# Side-chain requirements of a minibinder against a Ruminococcus acetyltransferase

The starting design is a 77-residue minibinder that rests two strands, a loop and two of its helices against a GCN5 family acetyltransferase from Ruminococcus. All structures and binding effects described here are predictions from computation, and none should be taken as an experimental result.

Target sequence: MLYRKADISDLSAVSELIASAVEEMERNDIHQWDSIYPADTDLRADIESGTMTVGIKDDDIVVIYVINKIFDEQYRNGNLQYPDSDFRVIHRLCVAPKYQHKGIAKKTLTHIEDELRRNSIDTVRLDVFTKNPFALSLYRSNGYTEVGTAHWRKGSFLLMEKHL

Starting binder sequence: SPRLAELRRLFERLAAEGRVVPQRIRLPSGQELTMYYPVEPDPEIERLREEFYRREIGRSGLTPADRAELMRRFRSR

Here is the predicted structure of the unmutated complex.
């Protein structure tokens, strides 16, 4: 697995990966994403800001994620255990459907955490849709703890935090 | 607006039934209002929330910054 920063030439492939993931989530009755979010303008902004990473296998983009310091105000509703730490937020960690159930999400999460540790980042934060059992299982089994609840357009999300 | 007031009463009933969660927010002007978020996906609630946001955005007494903030909140995840 090769991880590299996305560049704008990846946008079409990233957009197709997201579209296929939305279809797969819908087949599993997970109504998390739609045409409003994540939009192509969101994906382009992530790429142009240098915050999106792609994972490559057999010349295919098989996973994407975004790392930044951006969090919604609802994170303040949480009981953060490390409020003053140097932190990063994981957004839109997504494995292409045809590569799912092969441990790529966990491998990618390990890669992210190892890179953040090398850069002396103390804390990882994220939110998880409560109706997405795969994402819940991933983060719970990898040491993320629930620090609160957020409510957005698609429903309830758990706010999660991990000290690295 | 009579319809906006009716929607607020409907959302308060849905909140009492545990189907939405009220959240108090403060707009850039300092005005406060209650927004209603679904506990789980519900097409009828999503349609009602769309009407509620549209009418809130269009009401008198909001600044352009207030309206922009409401639109941002409506179009987020």
């Amino acid at each position: 697995m090769l991880y590299r920063k996305a560049d704008i030439s990846d946008l079409s492939a990233v957009s197709e990966l997201i579209a296929s993931a939305v279809e797969e989530m819908e087949r599993n009755d997970i109504h998390q994403w739609d045409s409003i979010y994540p939009a192509d303008t969101d994906l382009r902004a992530d790429i142009e800001s240098g915050t999106m990473t792609v994972g490559i296998k057999d010349d295919d983009i098989v996973v994407i994620y975004v790392i930044n310091k951006i969090f919604d105000e609802q994170y303040r509703n949480g009981n953060l255990q490390y409020p003053d730490s140097d932190f990063r937020v994981i957004h839109r960690l997504c494995v292409a459907p045809k590569y799912q159930h092969k441990g790529i999400a966990k491998k990618t999460l390990t890669h992210i955490e190892d890179e953040l540790r090398r850069n002396s980042i103390d804390t990882v934060r994220l939110d998880v849709f409560t109706k997405n059992p795969f994402a819940l299982s991933l983060y719970r089994s990898n040491g993320y703890t629930e620090v609160g609840t957020a409510h957005w357009r698609k429903g309830s999300f758990l706010l999660m935090e991990k000290h690295l | 607006s009579p319809r906006l007031a009716e929607l607020r009463r409907l959302f308060e009933r849905l909140a009492a039934e545990g189907r939405v969660v009220p959240q108090r927010i403060r707009l850039p002007s300092g005005q406060e209002l209650t927004m209603y978020y679904p506990v789980e996906p519900d097409p009828e609630i999503e349609r009602l929330r769309e009407e509620f946001y549209r009418r809130e955005i269009g009401r008198s007494g909001l600044t352009p910054a207030d309206r922009a903030e409401l639109m941002r909140r409506f179009r987020s995840r």

The binder's strands place Val21, Tyr37 and Pro38 against the target's His151, Trp152 and Arg153, while binder Gln23 hydrogen-bonds to target Gln74. In the following loop, the backbone of Val39 bonds to target Ser156. Salt bridges join binder Glu40, Glu46, Arg73 and Arg77 to target Lys131, Arg153, Glu73 and Asp127, respectively.

Each trial makes substitutions in the best binder so far, called the reference, and is compared with it.

## The charged contacts and their neighbors

Trial 1 combines Tyr37Arg, Glu46Leu and Arg73Leu and is predicted to diminish binding. In the reference, the binder's Tyr37 ring lies against target His151 and Trp152, and the two helical positions form salt bridges that leucine cannot make. The variant has no reliable modelled placement, so its contacts are unknown.

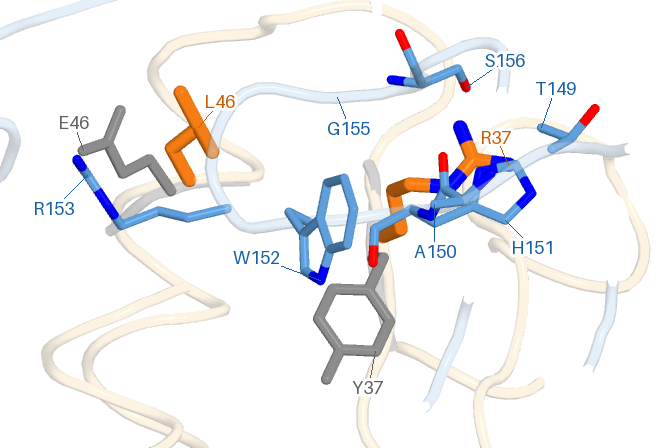
Tyr37Arg and Glu46Leu, laid onto the reference pose near target His151, Trp152 and Arg153, with old side chains in gray, new ones in orange and target residues in blue. Only one of the repeated predictions is pictured each time, with dashes for its possible hydrogen bonds; the text follows the consensus of the predictions, so the two can differ.

In trial 2, Glu46Tyr and Arg73Tyr are also predicted to diminish binding. Tyrosine offers a ring and a hydroxyl but no charge to pair with target Arg153 or Glu73. Losing those pairings may matter, although the pose is too uncertain to confirm it.

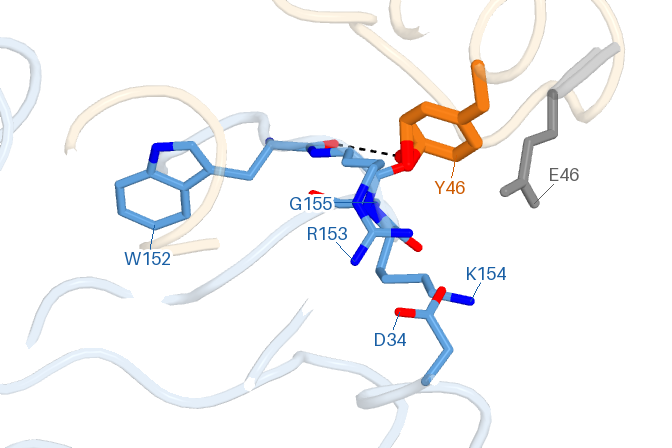
Glu46Tyr beside target Asp34, Arg153 and Lys154.

Trial 3 introduces Glu40Arg, Arg73Tyr and Arg77Lys, with diminished binding predicted. The loop now presents a positive charge where it had paired with target Lys131. At the binder's terminus, lysine keeps the charge but lacks the flat guanidinium group of Arg77, a residue that paired with target Asp127 and leaned on target Tyr37 and Trp152. No dependable pose emerges.

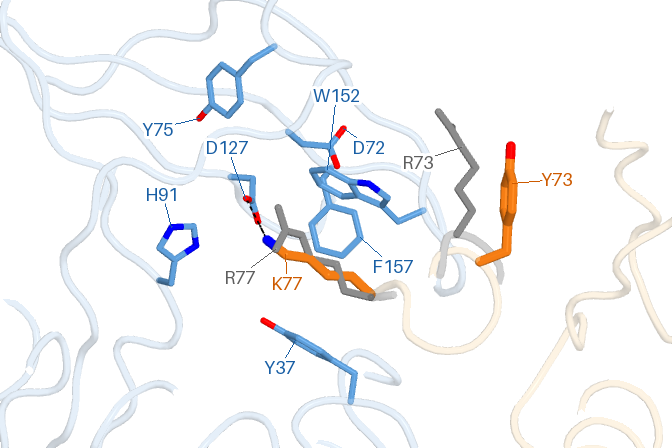
Arg77Lys and Arg73Tyr, with target Tyr37, Asp72, Asp127 and Trp152.

Pairing Glu40Arg with Phe74Tyr in trial 4 is predicted to diminish binding. Binder Phe74, in the third helix, only grazes target Arg153, whereas Glu40 has a salt bridge to lose. Repulsion from target Lys131 is a plausible cause, but the variant's placement is unresolved.

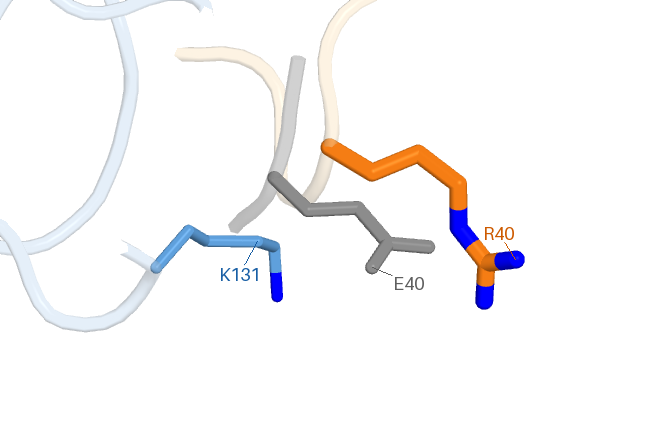
Glu40Arg beside target Lys131.

For trial 5, Glu40Arg and Arg73Pro, the prediction is again diminished binding. Besides the charge reversal, proline removes the partner of target Glu73 and may distort the binder's third helix, since it has no backbone amide hydrogen. Without a trustworthy pose, these effects cannot be separated.

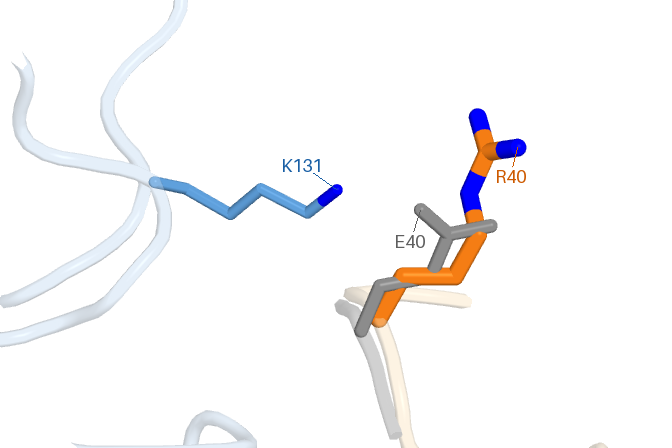
Glu40Arg, laid onto the reference pose next to target Lys131.

Trial 6 makes Glu40Lys and Ser76Thr, which together are predicted to diminish binding. Threonine adds a branch where binder Ser76 makes a backbone hydrogen bond to target Arg153. The pose is again uncertain, but lysine's failure alongside arginine's suggests that a positive charge is poorly suited to facing target Lys131. The starting design remains the reference.

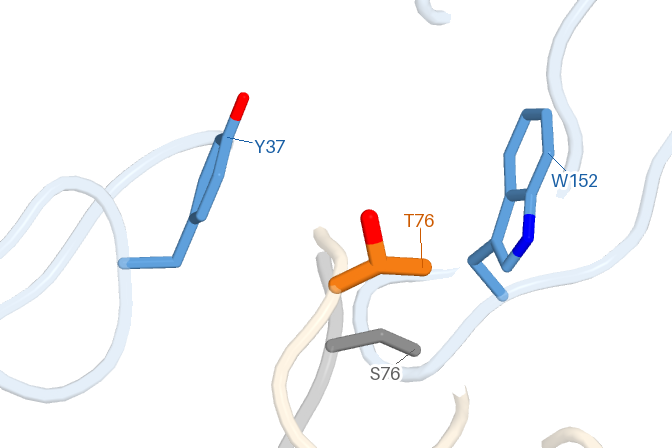
Ser76Thr near target Tyr37 and Trp152.

## The surfaces around target Arg153 and Gln74

Trial 7 brings together Arg49Glu and Phe74Tyr and is predicted to boost binding greatly. Binder Tyr74 now packs against target Arg153, as does binder Tyr37. Glu49, in the second helix, makes no lasting contact, but it replaces a positive charge at the edge of that same arginine and may relieve repulsion.

The gain comes despite lost contacts between binder Pro41, Ser76 and Arg77 and target Phe129, Arg153 and Tyr37, respectively. Because Phe74Tyr also appeared in trial 4, its value may depend on the accompanying substitution. This variant becomes the reference.

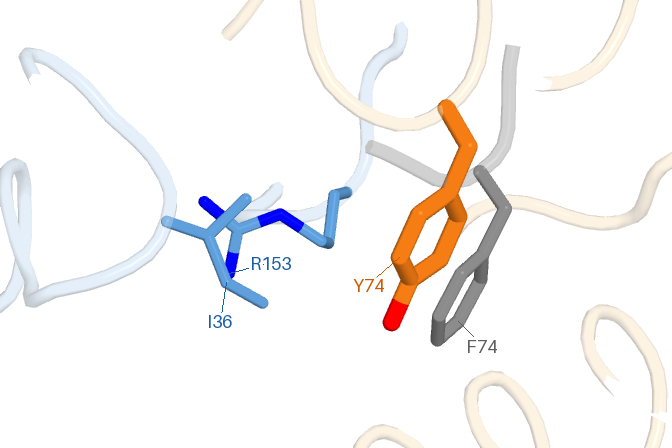
Phe74Tyr beside target Ile36 and Arg153.

Gln23Ser and Glu46Val, in trial 8, are predicted to diminish binding sharply. On the binder's first strand, the short serine scarcely reaches target Gln74, against which glutamine had packed. Valine gives up the salt bridge that Glu46 makes with target Lys154 in this reference. Binder Pro41 shifts from target Lys131 to Lys154, and a new pairing of binder Arg75 with target Asp42 apparently fails to compensate.

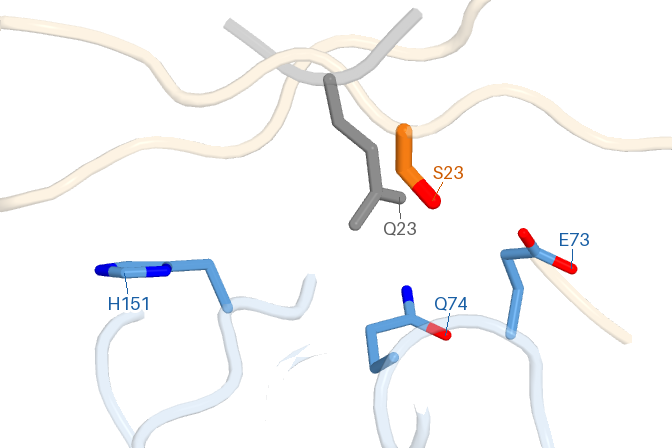
Gln23Ser near target Glu73, Gln74 and His151.

Trial 9 shortens two side chains through Gln23Asn and Glu40Asp, and is predicted to diminish binding. Binder Asp40 forms a salt bridge with target Lys131, where glutamate was only packing. Asn23, however, merely brushes target Glu73 and Gln74, making lost reach the likelier explanation.

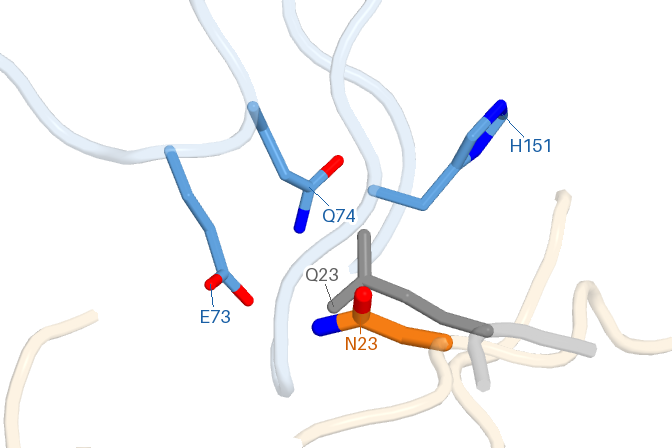
Gln23Asn near target Glu73, Gln74 and His151.

In trial 10, Gln23His and Pro38Met are predicted to boost binding substantially. Binder His23 packs against both target Glu73 and Gln74 and hydrogen-bonds to the glutamate, a role that suits a polar ring. On the second strand, Met38 lies against target Lys154, whereas proline had contacted target Arg153. Its flexible side chain plausibly fits the hydrocarbon stem of the lysine. Either change may contribute, and both pass into the new reference.

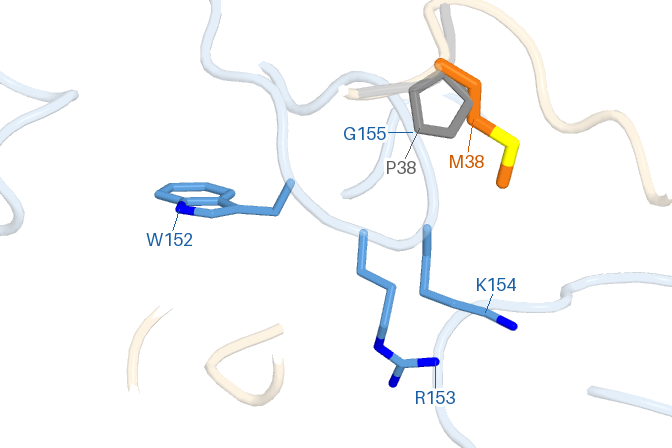
Pro38Met beside target Trp152, Arg153 and Lys154.

## The third helix and the face of target Trp152

Trial 11, comprising Met38Pro, Arg54Asp and Ser76Gln, is predicted to diminish binding severely. Restoring proline removes the methionine that lay against target Lys154. Binder Arg54 had no persistent target contact, and Ser76 only skimmed target Tyr37 and Trp152. The variant cannot be placed reliably, and since earlier designs docked with proline, that reversal is an incomplete explanation.

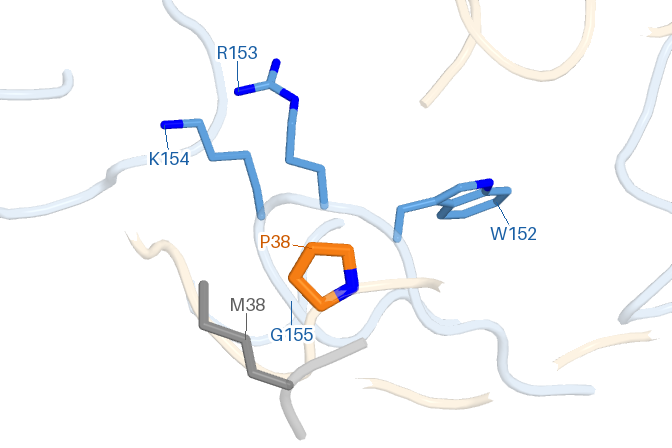
Met38Pro beside target Trp152, Arg153 and Lys154.

Diminished binding is also predicted for Arg8Ala, His23Ser and Tyr74Phe in trial 12. Binder position 8, in the first helix, stays off the target. Phe74 still packs on target Arg153, adding a backbone hydrogen bond to it and a contact with target Ile36, so the tyrosine hydroxyl is not needed for packing. The clearest loss is at Ser23, which no longer engages target Glu73 or Gln74.

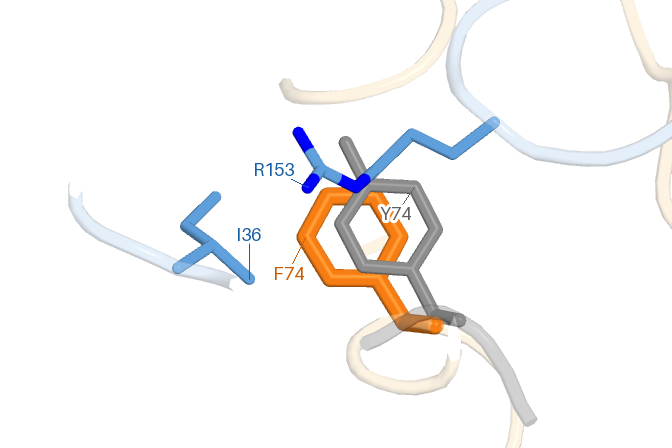
Tyr74Phe beside target Ile36 and Arg153.

Trial 13 introduces Glu49Met and Ser76Gln and is predicted to leave binding about unchanged. Binder Met49 packs on target Arg153, while the longer Gln76 hydrogen-bonds to target Asp72 and Trp152 and rests against the tryptophan. Binder Arg77 also pairs with target Asp72, but His23 loses its packing on target Gln74. That loss, or the removal of a negative charge near the target arginine, may offset the gains. The reference is retained.

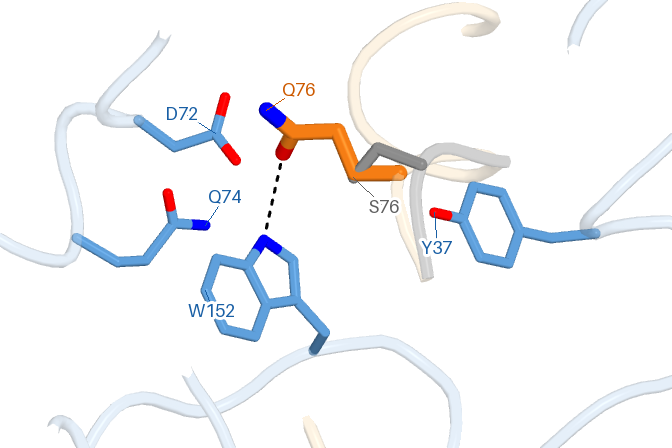
Ser76Gln among target Tyr37, Asp72, Gln74 and Trp152.

With Tyr37Arg and Glu46Ala, trial 14 is predicted to diminish binding markedly. Binder Arg37 contacts the same target residues as tyrosine, His151, Trp152 and Arg153, but puts a positive charge beside the last of them. Ala46 escapes the like charge of target Asp34 while forfeiting the salt bridge to target Lys154. Binder His23 also loses hold of target Glu73, and the terminal Arg77 rearranges its contacts. The charge changes offer a likely explanation, though neither is tested alone.

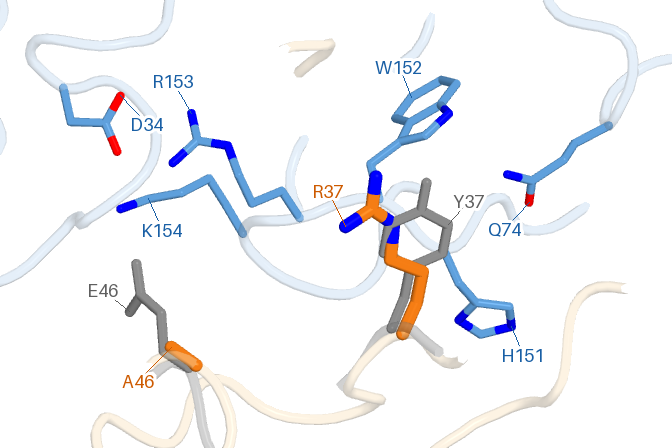
Tyr37Arg and Glu46Ala, with target Asp34, His151, Trp152, Arg153 and Lys154.

Trial 15 combines Tyr53Val, Gly58Ser and Ser76Gln and is predicted to boost binding. Binder positions 53 and 58, in the second helix, make no sustained target contact before or after. Gln76 hydrogen-bonds to target Asp72 and packs on Trp152, while binder Arg75 gains a salt bridge to target Asp42 and a hydrogen bond to the backbone of target Ile36. Glutamine brought no net benefit in trials 11 and 13, so indirect effects of the other substitutions may matter. All three are carried forward.

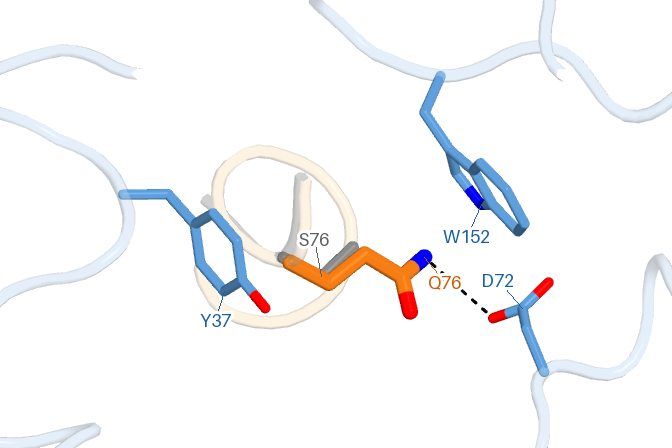
Ser76Gln among target Tyr37, Asp72 and Trp152.

## The assembled interface

The trial 15 variant is the best design overall, with a confidently modelled interface and predicted binding far above that of the start. It carries Gln23His, Pro38Met, Arg49Glu, Tyr53Val, Gly58Ser, Phe74Tyr and Ser76Gln.

Final binder sequence: SPRLAELRRLFERLAAEGRVVPHRIRLPSGQELTMYYMVEPDPEIERLEEEFVRREISRSGLTPADRAELMRRYRQR

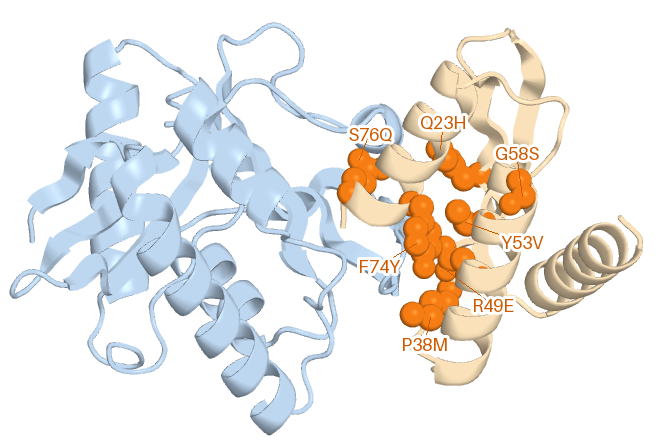
The final complex, with the target in pale blue, the binder in pale orange and the side chains that differ from the start as orange spheres.

Because substitutions were always made together, the preferences for individual positions are inferences. The predictions favor covering the target's His151 to Lys154 segment with aromatic and nonpolar side chains: binder Val21, Tyr37, Met38 and an aromatic ring at position 74. They also favor polar residues with sufficient reach, namely binder His23 for target Glu73 and Gln74 and, more tentatively, Gln76 for target Asp72 and Trp152.

Around this center, the favored charges complement the target. Acidic residues at binder positions 40 and 46 meet target Lys131 and the Arg153–Lys154 pair, while arginines at 73, 75 and 77 meet target Glu73, Asp42 and Asp127. The predictions argue against a positive charge at binder position 37 or 40, an uncharged residue at 46 or 73, and a short side chain at 23.